# Mutating a minibinder against a thioredoxin domain-containing protein

A cysteine, the first of a closely spaced pair, marked the site studied here, on a thioredoxin domain-containing protein from an unclassified member of Candidatus Omnitrophota. The binder was a 90-residue miniprotein. All structures and effects came from computation, and none was measured experimentally.

Target sequence: MRKKFKVLAVVAVISTSSFVFGQSSPQAKVIAHYFHGSFRCVTCTNMEKYSKEAIETNFKDDLASGRLEFKAVNIEERGNEHFVDDYKLYTKSLILSRVKDGKEVKSKNLDKIWELARNKQKFMDYVTGEIREFMKDTQ

Starting binder: MSKMEELLELLLELNEKVKGLSEEEKERAVEEYKEEFKKLFPDVPITLLLADQDDVLFHIEEGFDPIFEVVVGEDEIIISTREGIERIPR

In silico complex, binder last:
Amino acid sequence: MRKKFKVLAVVAVISTSSFVFGQSSPQAKVIAHYFHGSFRCVTCTNMEKYSKEAIETNFKDDLASGRLEFKAVNIEERGNEHFVDDYKLYTKSLILSRVKDGKEVKSKNLDKIWELARNKQKFMDYVTGEIREFMKDTQ
Amino acid sequence: MSKMEELLELLLELNEKVKGLSEEEKERAVEEYKEEFKKLFPDVPITLLLADQDDVLFHIEEGFDPIFEVVVGEDEIIISTREGIERIPR
């Protein structure tokens, strides 16, 4: 009577779900918020552009890991109105926020952006330097 | 002269005046012109500052947003309103 060797076909399940995208920071995350309204003047538009370019140029690894994020936020959109009181905003502002365990633990207003808004290089150098300093506490 | 023509005249005057001044003298000039603009626009917040290269930035604000901006730059004047942006060569 037959010896049946059962060939167990081991189907290797290739997992395709290995995304590292959107990893939360284990300690802290920094969010650079550019707060604006619905009216977009030339200065407002340029400050957003220069902030984003400085971050994308100088913090590529931090962006990819999720340690740093840039958000442009219209405070007139529904659900965003609270930011005015939270940060005591009176004009277009670039706010650095450190978040740990879903809570903001520190913030800084980069209030020199207005006086630097007419010089792209000085603006970007200021933003870059301030973010580097602010991120030292997340390392 | 309309308020807008008076504003532009004063902004151009300030931009010319600050050339060759010390930083302390520039700060004093900006504060003096702020007082003039407060008289011209008494019921709204204004912002007046010098940017790099002594460009003059002026805003009339409504809450958080500037509803009117004038930039006096080296090569152009930029006027931003709710209707659009006008660029005037110098």

Each round applied mutations to the best design so far and was compared with it. Throughout, mutated residues belong to the binder and the partners they contact belong to the target.

## Round 1: p.Glu69Gln and p.Ile78Leu

Glu69, on the binder's third strand, lay against the target's Cys41 and hydrogen-bonded to Thr43, while Ile78, on the fourth, touched Val42. Predicted binding was greatly reduced, and the starting design was retained. The variant could not be placed reliably on the target. Although both mutations were conservative, this patch may have depended on the carboxylate, on isoleucine's shape, or on both.

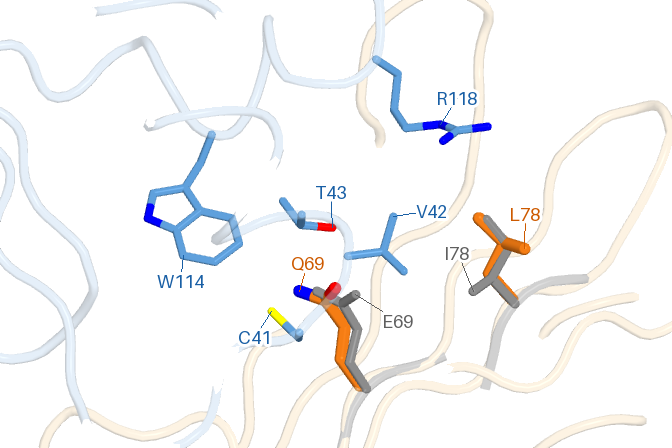
The p.Glu69Gln and p.Ile78Leu variant on the earlier pose, near Cys41, Val42 and Thr43, with old side chains gray, new ones orange and target residues blue. Only one of the repeated predictions is pictured each time, with dashes for its possible hydrogen bonds; the text goes by what most predictions agree on, which may be fewer bonds.

## Round 2: p.His59Met and p.Ile67Val

His59, on the second strand, rested on the target's Trp114, and Ile67, on the third, grazed Phe39. The modelled interaction got stronger, making this the best design so far. Both replacements kept the same partners, while the binder's Ala51, Asp52 and Phe64 gained contacts with Glu115, Arg118 and Tyr90, respectively. Flexible, nonpolar methionine plausibly suited the tryptophan ring, although its effect was not isolated.

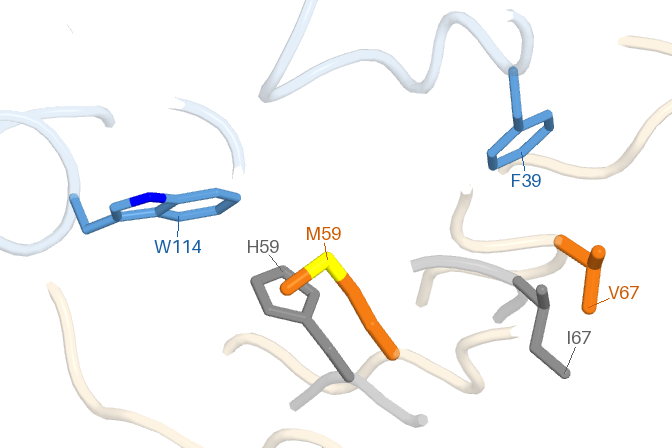
The p.His59Met and p.Ile67Val mutations beside the target's Phe39 and Trp114.

## Round 3: p.Phe64Val and p.Phe68His

The loop residue Phe64 nestled among the target's His36, Gly37, Ile75 and Leu89 to Lys92, whereas Phe68 only brushed Phe39. This variant was predicted to bind worse and was discarded. Neither new residue held a lasting contact, and the binder's Asp65 lost its hold on Phe39. A new salt bridge between the binder's Glu61 and Lys92 did not compensate. Valine was probably too short to reach the target from this loop.

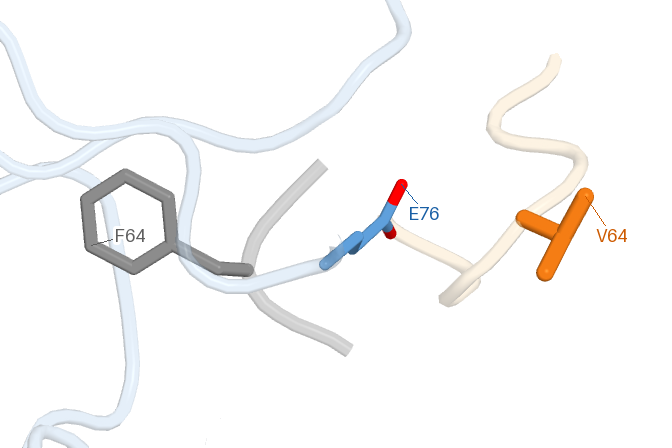
The p.Phe64Val mutation near the target's Glu76, with the old binder laid onto the new pose.

## Round 4: p.Asn15Ser, p.Pro45Ala and p.Leu57Ile

Asn15, in the first helix, and Pro45, in a loop, had no persistent partners, while Leu57, on the second strand, leaned on the target's Arg118. Predicted binding was reduced, so none was kept. Ile57 merely skimmed Thr43 and Trp114, and the binder's Asp52 exchanged Arg118 for Lys122. Looser packing around the arginine may have mattered in this setting, but so might indirect effects of the other mutations.

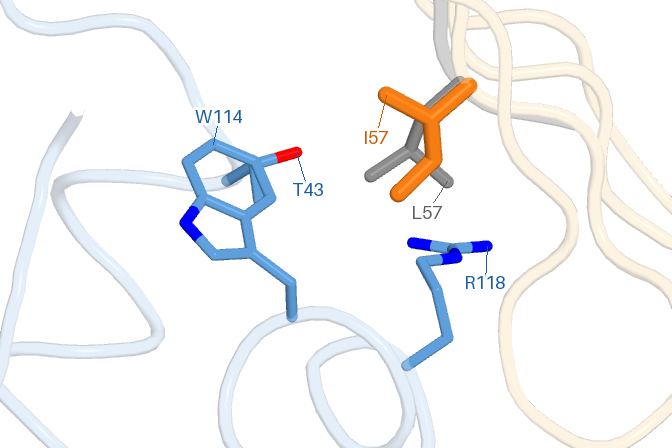
The p.Leu57Ile mutation among the target's Thr43, Trp114 and Arg118.

## Round 5: p.Pro66Phe and p.Val71Glu

On the third strand, Pro66 sat against the target's Phe39 and Lys92, and Val71 against Arg118. The modelled interaction got much weaker, and the pair was dropped. No dependable binding arrangement emerged. Glutamate might have seemed a natural partner for arginine, but adding charge at a packing position, or replacing a compact proline with a bulky ring, could have upset the fit.

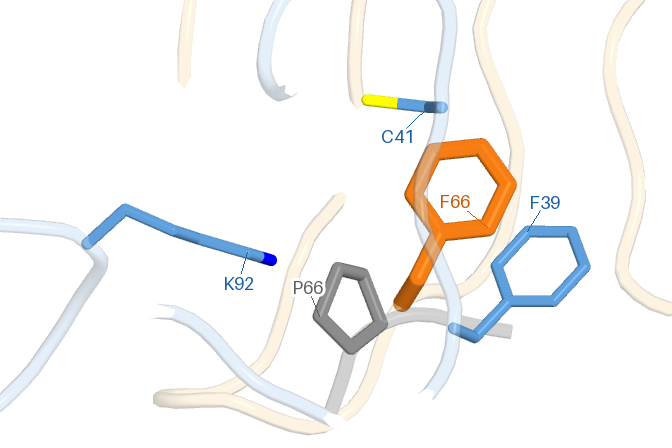
The p.Pro66Phe mutation near the target's Phe39, Cys41 and Lys92.

## Round 6: p.Leu49Asp, p.Phe64Lys and p.Ile85Gln

Leu49, on the first strand, made glancing contact with the target's Trp114. Phe64 occupied its broad patch around Tyr90, and Ile85, on the fifth strand, touched Val42. Predicted binding improved greatly, and all three were carried forward.

The binder shifted on the target. Asp49 formed a salt bridge with Arg118, Lys64 lay against Tyr90 and hydrogen-bonded through its backbone to Thr91, and Gln85 lightly touched Arg40 to Val42. The binder's Asp52 left Glu115 and bonded to the backbone of Arg118 and Lys120, while its Asp65 bonded to Thr91. This polar network probably outweighed the lost aromatic packing, though no single mutation could be credited.

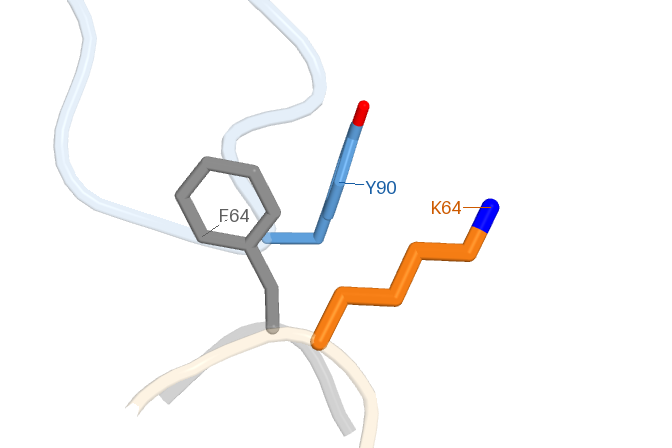
The p.Phe64Lys mutation beside the target's Tyr90, with the old binder laid onto the new pose.

## Round 7: p.Pro66Trp and p.Val67Phe

Pro66 now lay against the target's Phe39 and Trp114, and Val67 was at the fringe of Phe39. The variant was predicted to bind far worse and was set aside. Its position on the target was uncertain. Two large rings may have crowded the strand, or the proline's backbone constraint may have been needed.

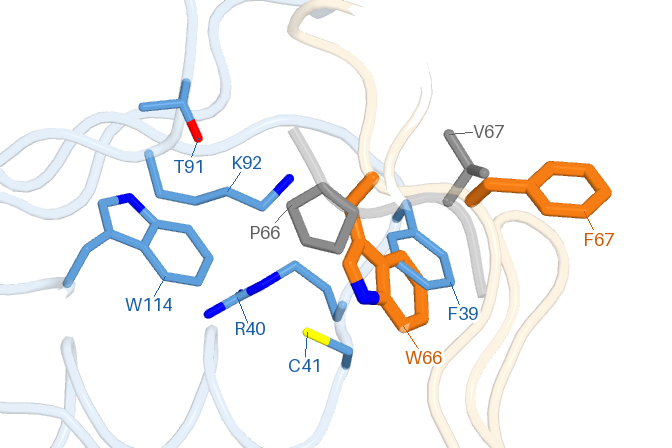
The p.Pro66Trp and p.Val67Phe variant on the earlier pose, near the target's Phe39, Lys92 and Trp114.

## Round 8: p.Leu50Ala and p.Ser80Pro

Leu50, on the first strand, scarcely reached the target's Arg118, while Ser80, on the fourth, fitted against Phe39 and Cys41. Predicted binding fell sharply, and neither mutation was kept. No convincing complex was obtained. Proline lacks the backbone hydrogen used in strand pairing and may have distorted the sheet, while shortening Leu50 may have removed internal support.

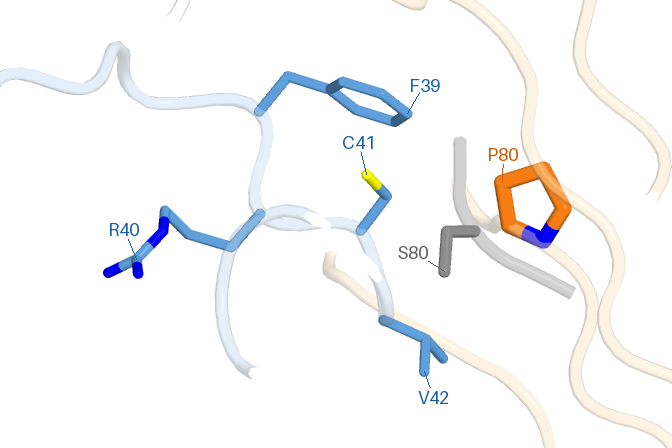
The p.Ser80Pro mutation laid onto the earlier pose, beside the target's Phe39 to Val42.

## Round 9: p.Leu57Ile and p.Asp65Glu

Leu57 rested on the target's Arg118. Asp65, on the third strand, touched Thr91 and Lys92, hydrogen-bonding to the former and forming a salt bridge with the latter. Predicted binding was essentially unchanged, so the round 6 design stood. Ile57 kept the arginine contact and Glu65 kept both polar links, suggesting that either acid could serve there.

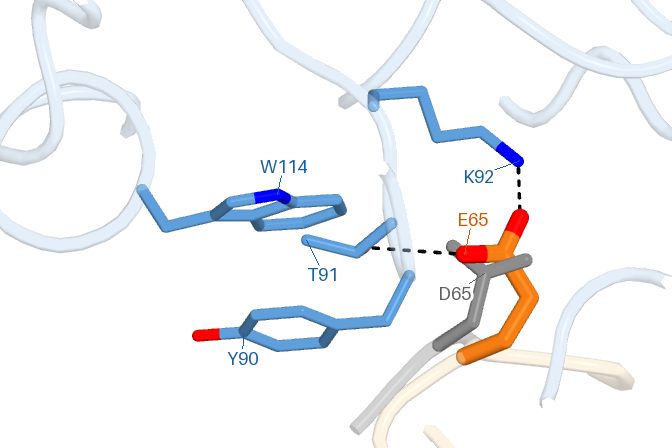
The p.Asp65Glu mutation near the target's Tyr90, Thr91 and Lys92.

## Round 10: p.Phe37Val and p.Leu57Ile

The binder's Phe37, in its second helix, made no regular contact with the target, and Leu57 still lay on Arg118. The modelled interaction got stronger, and both mutations entered the best design so far. Val37 likewise had no steady partner, and Ile57 retained Arg118, so the contacts did not explain the gain.

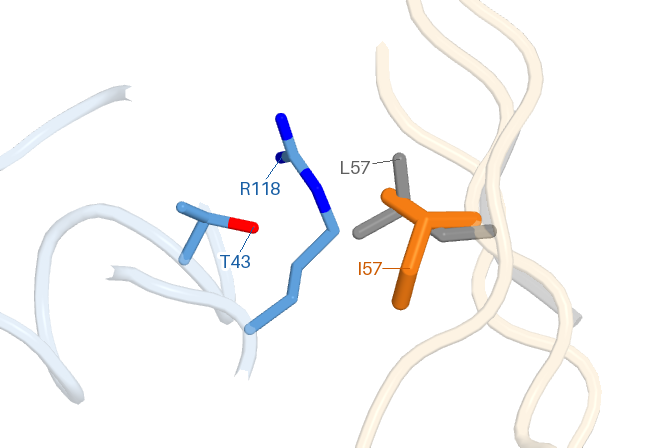
The p.Leu57Ile mutation beside the target's Thr43 and Arg118.

## Round 11: p.Ser80Gln and p.Gln85Asn

Ser80 adjoined the target's Phe39 and Cys41, and Gln85 by now hydrogen-bonded to the backbone of Arg40. A steep drop in predicted binding ruled the pair out. The variant found no well-defined placement. Glutamine may have been too large for the serine's space, and asparagine too short to reach Arg40.

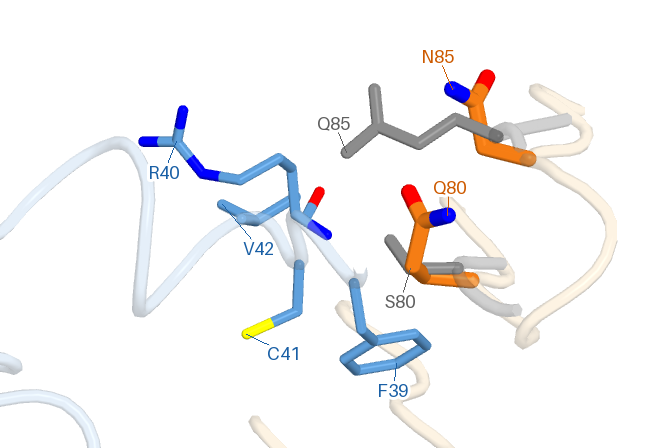
The p.Ser80Gln and p.Gln85Asn mutations near the target's Phe39, Arg40 and Cys41.

## Round 12: p.Pro66Gln and p.Glu69Tyr

Pro66 touched the target's Phe39 and Trp114. Glu69 lay against Cys41 and Val42, hydrogen-bonding to the backbone of Val42 and Thr43 and to the Thr43 side chain. The modelled interaction became far weaker, and the variant was rejected. No reliable pose remained. A carboxylate suits the exposed backbone amides at the start of a helix, a role tyrosine probably could not fill, and losing the proline may have added to the cost.

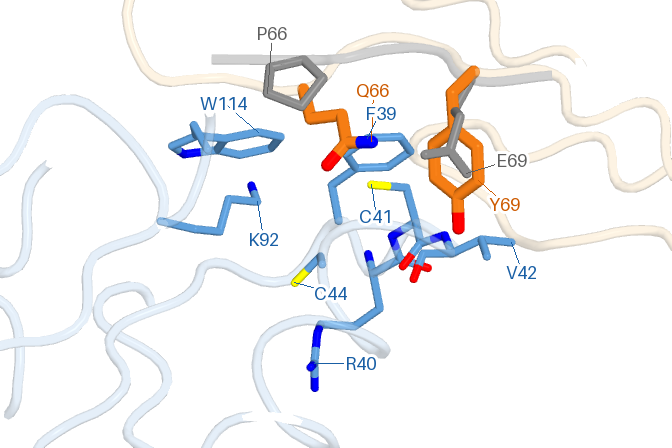
The p.Pro66Gln and p.Glu69Tyr variant on the earlier pose, near the target's Phe39 to Cys44 and Trp114.

## Round 13: p.Leu50Tyr and p.Glu69Asn

Leu50 only grazed the target's Arg118, whereas Glu69 held its hydrogen bonds to Val42 and Thr43. This design was predicted to bind much worse and was not kept. Again, the complex could not be modelled with confidence. Glutamine, tyrosine and asparagine all lacked the charge of Glu69, a plausible common cause, although each had been accompanied by another mutation.

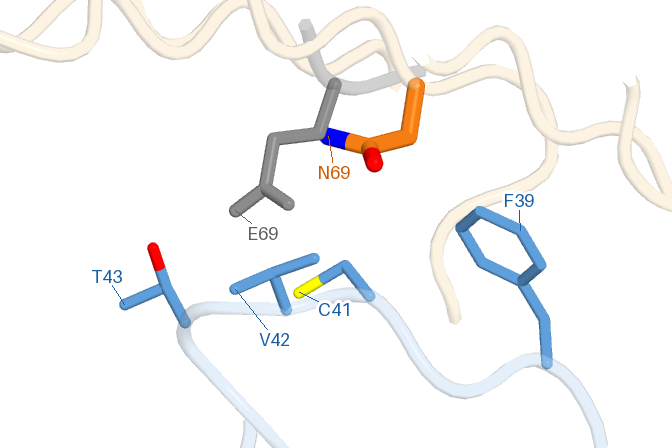
The p.Glu69Asn mutation beside the target's Cys41, Val42 and Thr43.

## Round 14: p.Phe68Tyr and p.Val71Ile

Phe68 brushed the target's Phe39, and Val71 now sat against Val42. Predicted binding was reduced, leaving the round 10 design in place. Both new residues kept those contacts, which therefore offered no clear explanation. The added bulk or hydroxyl may have fitted less well.

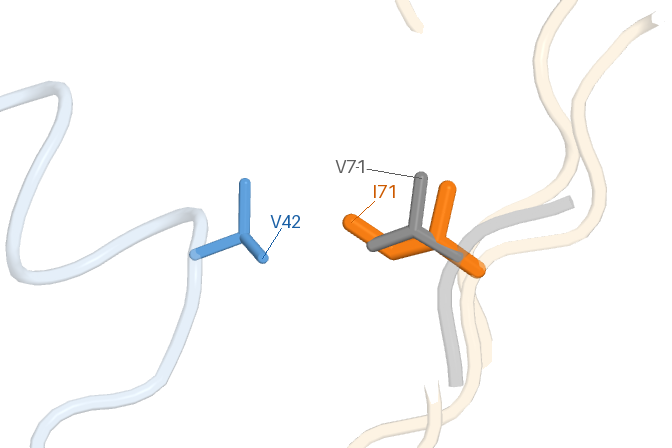
The p.Val71Ile mutation beside the target's Val42.

## Round 15: p.Asp49Leu and p.Ala51Ser

Asp49 and Ala51, on the first strand, both pressed against the target's Arg118, with Asp49 forming a salt bridge to it. The modelled interaction weakened greatly, and both mutations were discarded. Leu49 and Ser51 hardly touched the arginine. The binder's Ile57 also lost it, and Asp52 and Gln85 lost their bonds to Lys120 and Arg40, respectively. The salt bridge had probably steadied the wider interface.

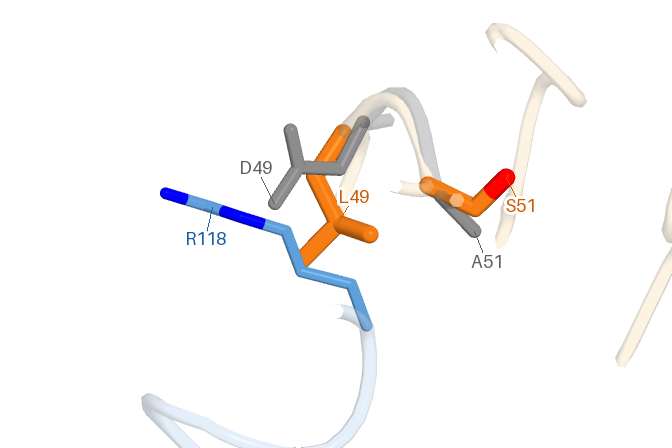
The p.Asp49Leu and p.Ala51Ser mutations beside the target's Arg118.

## Round 16: p.Asp65Gln, p.Ile78Phe and p.Arg82Tyr

Asp65 engaged the target's Thr91 and Lys92, Ile78 touched Val42, and the loop residue Arg82 skirted Phe39 and Glu76. Predicted binding was far poorer, so none was carried forward. Gln65 lost both polar links and only skimmed Gly37, Ile75 and Tyr90. Phe78 stayed on Val42, Tyr82 grazed Phe39, and the binder's Gln85 lost Arg40. Since glutamate had preserved the links at position 65, the missing charge was a likely contributor.

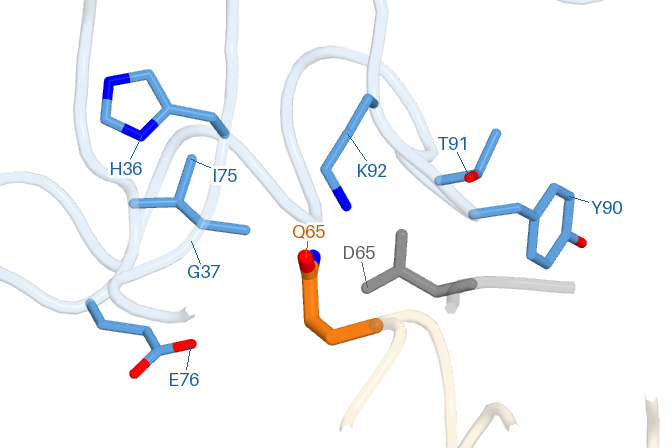
The p.Asp65Gln mutation near the target's Gly37, Ile75 and Tyr90 to Lys92.

## Round 17: p.Ala51Asn and p.Glu61Trp

Ala51 lay against the target's Arg118, while Glu61, on the second strand, had no consistent partner. The variant was predicted to bind better, and both mutations were kept. Asn51 preserved the arginine contact, and Trp61 packed against Trp114. This added aromatic contact was a plausible source of the gain, though it was not tested alone.

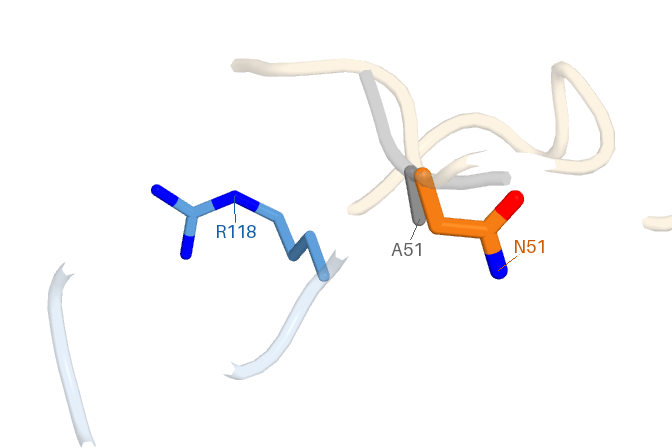
The p.Ala51Asn mutation beside the target's Arg118.

## The resulting design

The round 17 design was the best overall, combining the mutations of rounds 2, 6, 10 and 17. It was predicted to bind far better than the starting binder, through a confidently modelled interface.

Final binder: MSKMEELLELLLELNEKVKGLSEEEKERAVEEYKEEVKKLFPDVPITLDLNDQDDVIFMIWEGKDPVFEVVVGEDEIIISTREGQERIPR

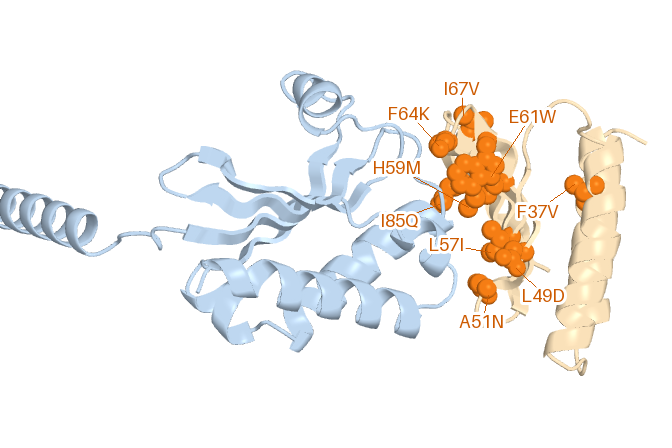
The whole final complex, with the target pale blue, the binder pale orange and side chains differing from the start as orange spheres.

## What the target wanted from a binder

The predictions favored acidic side chains at three binder positions: Glu69 against the target's Val42 and Thr43, Asp49 against Arg118, and aspartate or glutamate at position 65 against Thr91 and Lys92. Supporting polar links ran from the binder's Asp52 to the backbone of Arg118 and Lys120, from Gln85 to the backbone of Arg40, and from Arg82 to Glu76.

Around these, the favored design placed the binder's Met59 and Trp61 on Trp114, Asn51 and Ile57 on Arg118, and the long side chain of Lys64 on Tyr90. Near the target's cysteine, the predictions favored compact residues, with Pro66 and Ser80 against Phe39, and Val71 and Ile78 against Val42.

The changes to avoid, on these predictions, were neutralizing the three acids, replacing Pro66 or Ser80, and adding bulk beside Val42. Because mutations were always made in groups, these preferences remained inferences about the individual positions.